The surface this binder covers is a stretch of beta sheet and its adjoining loops, where aromatic and aliphatic side chains lie among lysines and aspartates. It belongs to our target, a DUF1398 family protein from Enterobacteriaceae, and the binder is a nanobody.

Target sequence: MEFNEMIHGLFQQVRSKSNFFRFLTDLKHNNVSYYIYFVATGNVKIVTKADTYISMKSHRGLIKINAHASSGLAQIAAKRHFTGITEFDQYCQELARAGVFKWVVDIEDETRHYWSKDNTLLHTENFIKPT

Starting nanobody: QVQLQESGGGLVQPGGSLRLSCAASGRLPSDYSMSWFRQAPGKEREFVAVAEGPGDETFYADSVQGRFTVSRDDAKNTVYLQMNSLKPEDTAVYYCAITLILRGGRIKTYWGQGTQVTVSS

Backbone model:
Amino acid sequence: MEFNEMIHGLFQQVRSKSNFFRFLTDLKHNNVSYYIYFVATGNVKIVTKADTYISMKSHRGLIKINAHASSGLAQIAAKRHFTGITEFDQYCQELARAGVFKWVVDIEDETRHYWSKDNTLLHTENFIKPT
Amino acid sequence: QVQLQESGGGLVQPGGSLRLSCAASGRLPSDYSMSWFRQAPGKEREFVAVAEGPGDETFYADSVQGRFTVSRDDAKNTVYLQMNSLKPEDTAVYYCAITLILRGGRIKTYWGQGTQVTVSS
Repeated sequence: MEFNEMIHGLFQQVRSKSNFFRFLTDLKHNNVSYYIYFVATGNVKIVTKADTYISMKSHRGLIKINAHASSGLAQIAAKRHFTGITEFDQYCQELARAGVFKWVVDIEDETRHYWSKDNTLLHTENFIKPT
Repeated sequence: QVQLQESGGGLVQPGGSLRLSCAASGRLPSDYSMSWFRQAPGKEREFVAVAEGPGDETFYADSVQGRFTVSRDDAKNTVYLQMNSLKPEDTAVYYCAITLILRGGRIKTYWGQGTQVTVSS
């Protein structure tokens, strides 16, 4: 199985909270440094520690990103999703209304950062449960 | 250090075309985005277009969709903005920007000095 096909398979299966940390472990074992999810298209760009990348094109319909960005709305969208209130499609719709253009998942740091089109940081999450 | 040099701005009549270029010098990783922003007098800077990383991932502001095309020549570390069907409301200083993803989810943005585009009869 080609490396690109294996990585595509991992992303096709990740949308469940119960699988997320296994997904991160698999990405780390495959030398992934970070990935970017583009809210408008559903496309993903994966960057490795060897400074190579994979682009994954989505077949999802386009979502319009609101011109005005809101950190408060981005935080609410993320909280609603990761506490189980919204499914992934609604999460993306709520992020788009919040002006989130992309989010970046850092595999080593286990963080997610949400960015507007003009590269304003709107919200940050750590995957490790706070104590 | 990364330095950006824009070119191709100027005066053009409505309906006309211009092609902007932005050449980057310095060391760049394989993944970086190249973007165009613009700022008209008395207005906030606004996003125009982005070419995300090497390849063909592009996005546009609604106001320019279908009229503007961003492209990259990765061998030259150069991004282009082809502007067709220009309107007076496209008049602005156009800025090139390069954005890098840094450790800790941070980003670094390098800005060009801008090039003036004026669309006027």

We number residues sequentially along each chain, not by an antibody scheme. Nothing here has been measured: structures and effects on binding are all computed. Each design is compared with the template, the best design so far, and edits always refer to the binder.

## Design 1: positions 99 and 101

We begin in CDR3 with T99->V and I101->S, and computed binding goes down sharply. In the template, T99 hydrogen bonds to the target's N119, while I101 rests against its Y34 and V104. Valine lacks the hydroxyl and serine lacks the greasy bulk. Either loss could matter, and the variant has no reliable pose to examine.

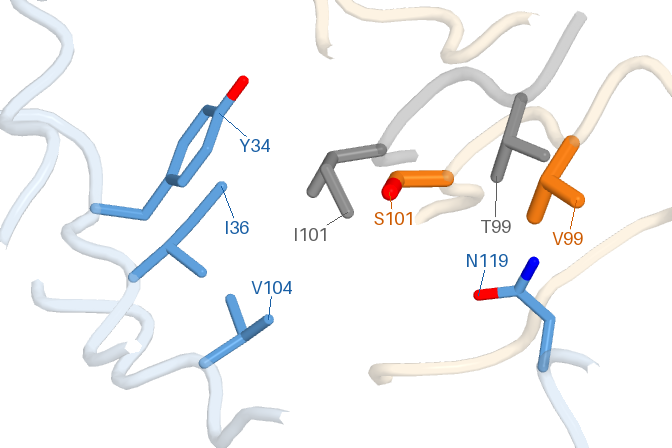
T99->V and I101->S near target Y34, I36, V104 and N119, with old side chains gray, new ones orange and target residues blue. In every panel, a dashed line is a polar contact in that particular model; the text follows the consensus of the predictions, so the two can differ.

## Design 2: positions 29 and 55

With P29->A in CDR1 and G55->S in CDR2, the nanobody is expected to be a much weaker binder. The original residues only graze the target, at D51 and Y53 respectively, so contacts explain little. Proline and glycine both shape the backbone, and perhaps a loop is disturbed.

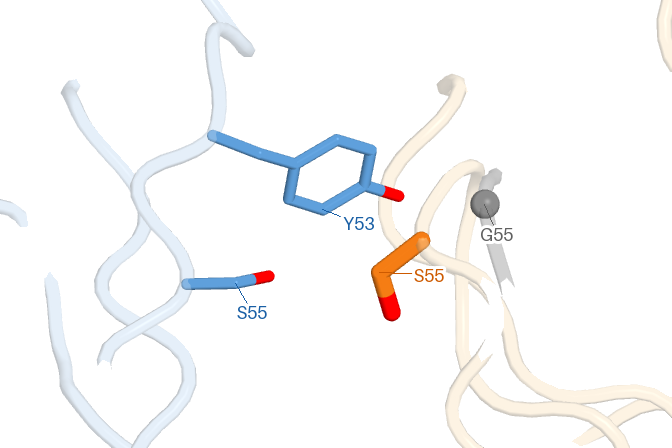
G55->S beside target Y53 and S55.

## Design 3: position 52

E52->Y, in CDR2, is expected to reduce affinity greatly. The glutamate lies against the target's F38, forms a salt bridge with K102 and hydrogen bonds through its backbone to K45. Tyrosine removes the charge and adds a bulky ring, a likely reason that no convincing complex emerges.

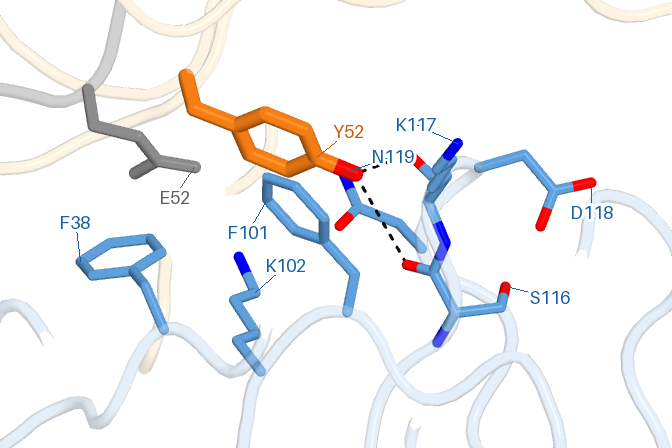
E52->Y with target F38, F101, K102 and K117 around it.

## Design 4: positions 59 and 104

The pair F59->I and G104->D badly underperforms in silico. F59 sits against the target's F38, T41 and F101, and the backbone of G104 hydrogen bonds to its D109 and H113. Isoleucine gives up the ring, while aspartate brings negative charge toward an acidic neighbor. We cannot separate the two effects.

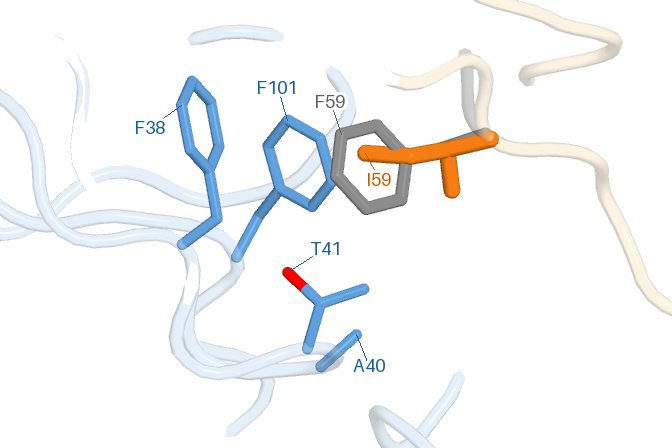
F59->I, laid onto the earlier design's pose, near target F38, A40, T41 and F101.

## Design 5: positions 101 and 107

Next come I101->V and I107->V, and predicted binding is greatly reduced. I101 meets the target's Y34 and V104, and I107 meets its W115 and N119. Each edit trims just one carbon, yet the binder's placement becomes uncertain, suggesting that reach matters in at least one of these spots.

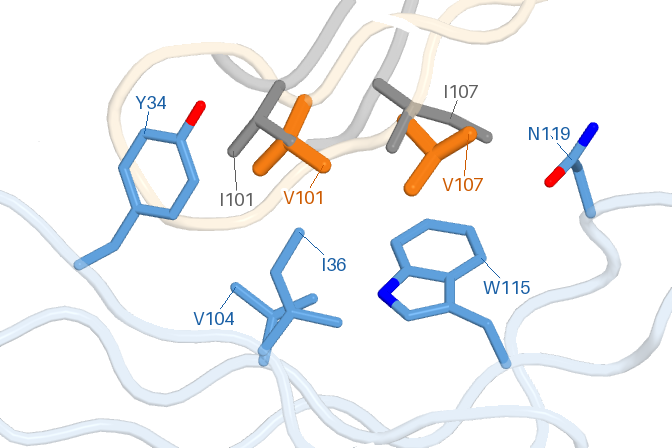
I101->V and I107->V against target Y34, I36, V104, W115 and N119.

## Design 6: positions 50 and 54

For V50->A with P54->D, both in CDR2, computed binding falls steeply. V50 only brushes the target's F101, whereas P54 leans on its Y53 and makes a backbone hydrogen bond there. The smaller side chain at 50 or the new charge at 54 could be responsible.

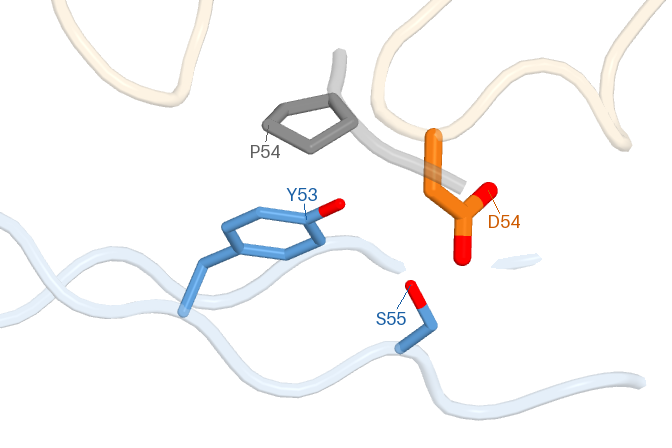
P54->D next to target Y53 and S55.

## Design 7: positions 54 and 106

With P54->S and R106->L, predicted binding is improved, and this becomes the template. Serine gives up the proline's contacts with target Y53, and neither residue at 106 touches the target consistently. Elsewhere, the binder's E57 gains packing and a hydrogen bond with target T41, and its F47 reaches target D118, while its F59 leaves F38 and T41. The interface may have resettled, but the contacts single out neither edit.

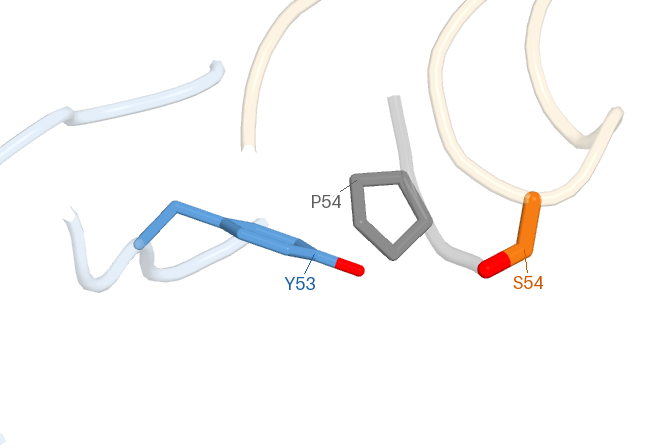
P54->S beside target Y53.

## Design 8: position 59

F59->R is expected to give a far weaker binder. In the new template, the phenylalanine rests on the target's F101. Arginine replaces that ring-to-ring contact with a flexible, positive side chain near the target's K117, probably a poor match, and no dependable pose is found.

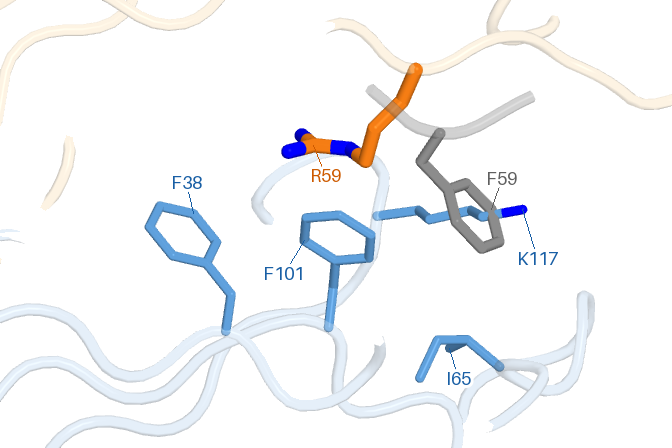
F59->R among target F38, I65, F101 and K117.

## Design 9: positions 103 and 106

Combining R103->N and L106->W in CDR3 is expected to reduce affinity severely. R103 now makes only glancing contact with the target's D106 and D109, and L106 has no lasting partner. Lost positive charge or tryptophan's bulk might be the cause, but such sparse contacts cannot tell us.

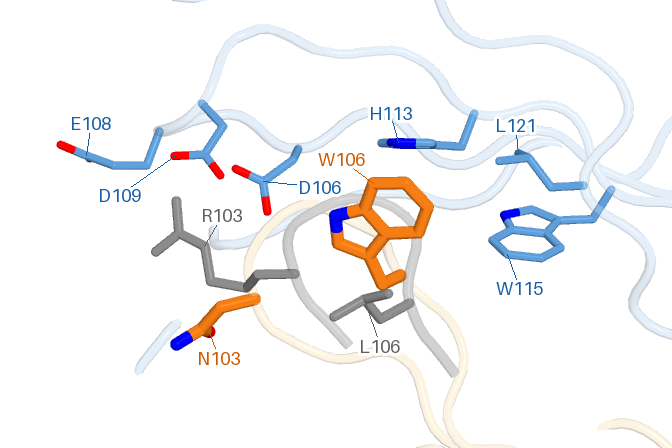
R103->N and L106->W near target D106, D109, H113 and W115.

## Design 10: positions 57 and 105

After E57->L and G105->S, computed binding drops a long way. E57 lies along the target's F38, T41 and N43, hydrogen bonding to the latter two, which leucine's side chain cannot do. G105 skims the target's H113 and W115, where serine may not fit. Both edits remain suspects.

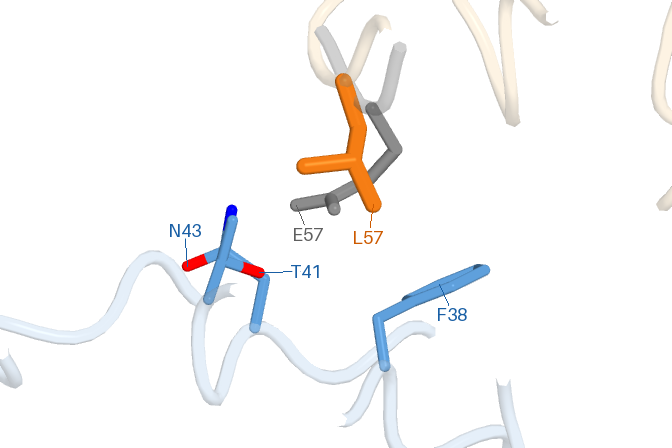
E57->L facing target F38, T41 and N43.

## Design 11: position 103

On its own, R103->I underperforms in silico by a wide margin. The arginine's contact with target D106 and D109 is light, but charges attract at a distance, and it formed a salt bridge with D109 in the starting design. Since the asparagine variant also removed the charge, we can infer that this acidic patch favors a positive neighbor.

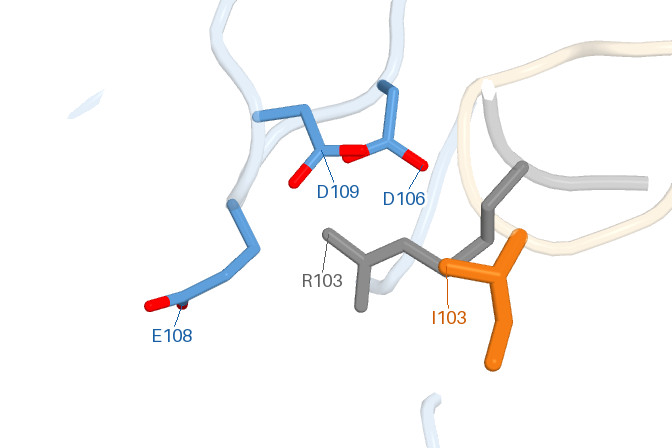
R103->I opposite target D106, E108 and D109.

## Design 12: position 105

G105->N leaves predicted binding much reduced. The glycine hardly meets the target's H113 and W115, so there is little contact to lose. More plausibly, the loop needs glycine's backbone freedom or has no room for a side chain, which would also fit the earlier serine variant.

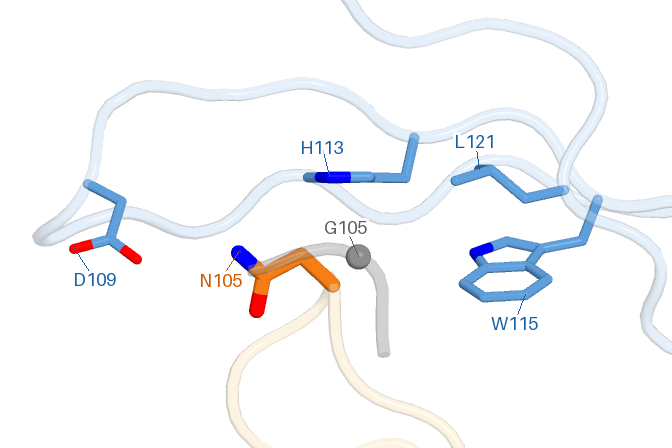
G105->N near target D109, H113, W115 and L121.

## Design 13: position 99

With T99->Y, we expect a much weaker binder. Threonine nestles against the target's N119 and hydrogen bonds to it. Tyrosine also has a hydroxyl, but holds it much farther out on a large ring. Together with the valine variant, this suggests a need for a small polar side chain.

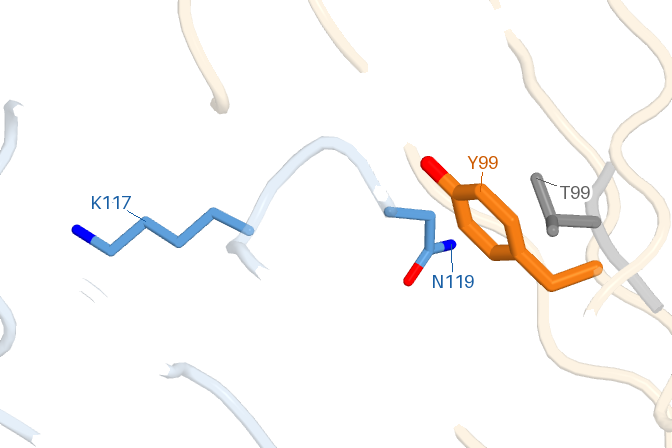
T99->Y beside target K117 and N119.

## Design 14: position 107

I107->L is expected to enhance affinity, and we carry it forward. Leucine keeps the contacts with target W115 and N119 and adds K102, perhaps because it branches farther from the backbone.

Other contacts shift too. The binder's D31 gains packing with target Y34, its F59 returns to T41, and its G104 backbone bonds to D106. Packing is lost between binder F47 and target D118, binder E57 and target T41, and binder T99 and target N119.

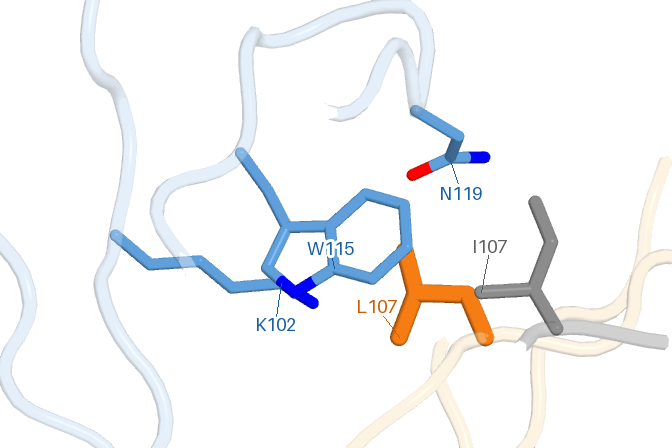
I107->L against target K102, W115 and N119.

## Design 15: position 31

With D31->V in CDR1, computed binding goes up, giving us a new template. The aspartate hydrogen bonds to the target's Y34, forms a salt bridge with K45 and lies against both, as well as V47. Valine abandons the polar bonds but keeps K45 and V47 and reaches Y53. Covering this rather greasy patch without the cost of stripping water from a charge seems the better bargain.

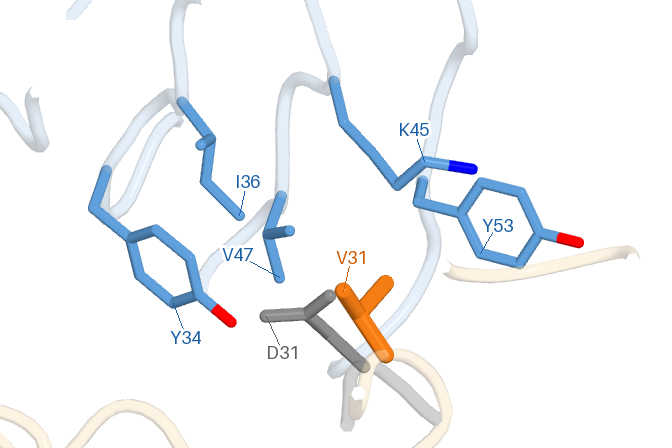
D31->V among target Y34, I36, K45, V47 and Y53.

## Design 16: positions 57 and 59

E57->T with F59->Y outperforms the template in silico and takes its place. Threonine preserves the hydrogen bond to target N43 and adds packing against F38. Tyrosine keeps the target's A40 and F101, leaves T41, and reaches I65 and K117. It also hydrogen bonds to the backbone of I65, presumably through its hydroxyl. Either edit may contribute.

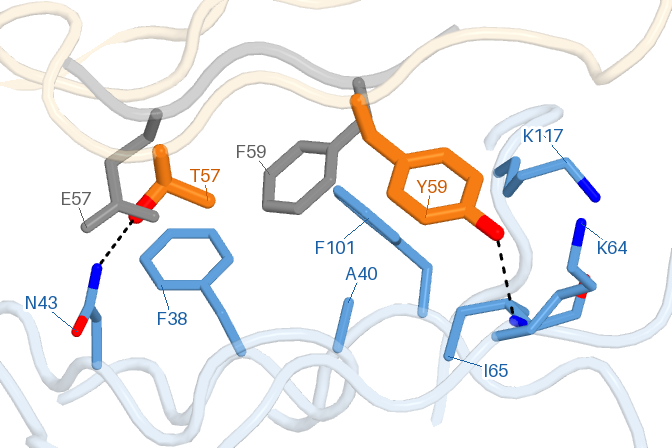
E57->T and F59->Y with target F38, A40, N43, I65, F101 and K117.

## Design 17: positions 59 and 99

Y59->S together with T99->R sends computed binding far down, and no trustworthy pose remains. Serine is probably too short to cover the target's A40, F101 and K117 or to reach the I65 backbone. Arginine puts a long, charged chain where threonine bonds to target N119. We cannot apportion the loss.

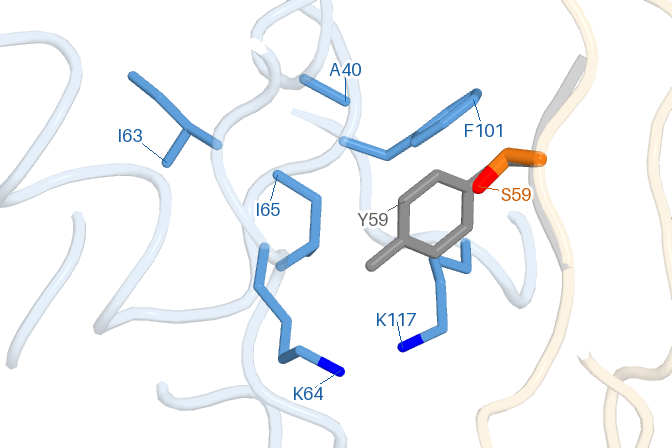
Y59->S, laid onto the earlier design's pose, near target A40, I65, F101 and K117.

## Design 18: position 59

With Y59->F, predicted binding is reduced. The ring still meets the target's A40 and F101 and regains T41, but it loses I65, K117 and the hydrogen bond. The binder's T57 also slips off target F38. Only a hydroxyl has been removed, so we can infer that it helps to position the ring and this part of CDR2.

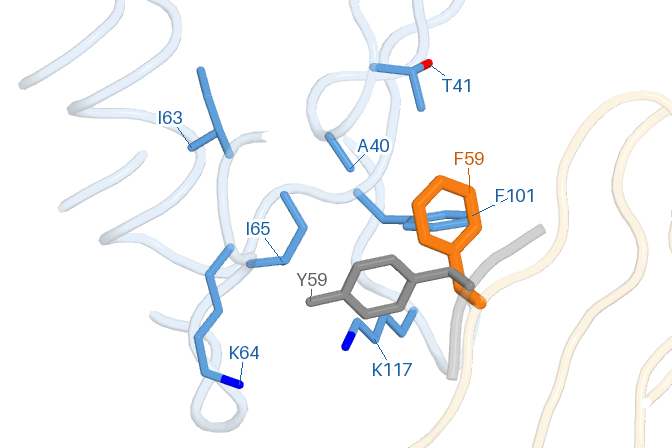
Y59->F among target A40, T41, I65, F101 and K117.

## What the predictions favor

The best overall is design 16, carrying D31->V, P54->S, E57->T, F59->Y, R106->L and I107->L. It has a confidently modelled interface and is expected to be a far stronger binder than the starting nanobody.

Final sequence: QVQLQESGGGLVQPGGSLRLSCAASGRLPSVYSMSWFRQAPGKEREFVAVAEGSGDTTYYADSVQGRFTVSRDDAKNTVYLQMNSLKPEDTAVYYCAITLILRGGLLKTYWGQGTQVTVSS

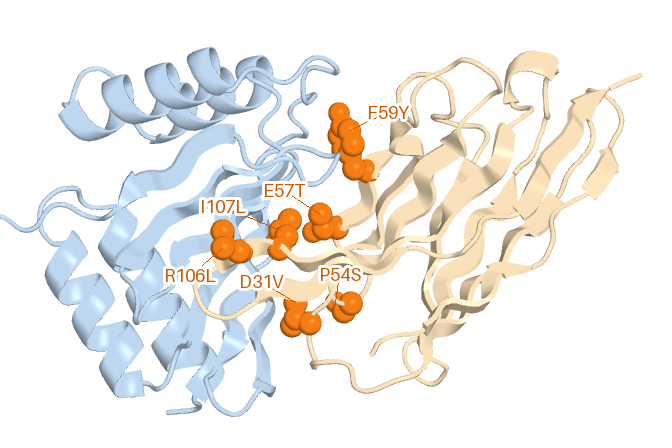
The whole final complex, with the target pale blue, the binder pale orange and side chains that differ from the start as orange spheres.

In CDR1, the predictions favor valine over aspartate at 31, covering the target's K45, V47 and Y53, while the binder's S30 hydrogen bonds to target D51. In CDR2, they favor glutamate at 52, paired with target K102, and tyrosine at 59, with its ring on target F101 and a bond to the I65 backbone. Small polar residues at 54 and 57 bond to target K45 and N43 in the final model, though neither edit was tried alone. The binder's D56 and framework D62 pair with target K45 and K64.

In CDR3, the preferred pattern is threonine at 99 for target N119, arginine at 103 near the acidic patch, and glycines at 104 and 105, whose backbones bond to target D106. Aliphatic side chains supply the packing: I101 against the target's Y34, I36 and V104, L106 against its H113 and W115, and L107 against its K102, W115 and N119.

The clearest things to avoid, on these predictions, are tyrosine at 52 or 99, arginine at 59, isoleucine in place of the charge at 103, and asparagine at 105. Paired edits also counsel caution about shortening the aliphatic side chains or replacing other loop glycines, even where they make little contact with the target.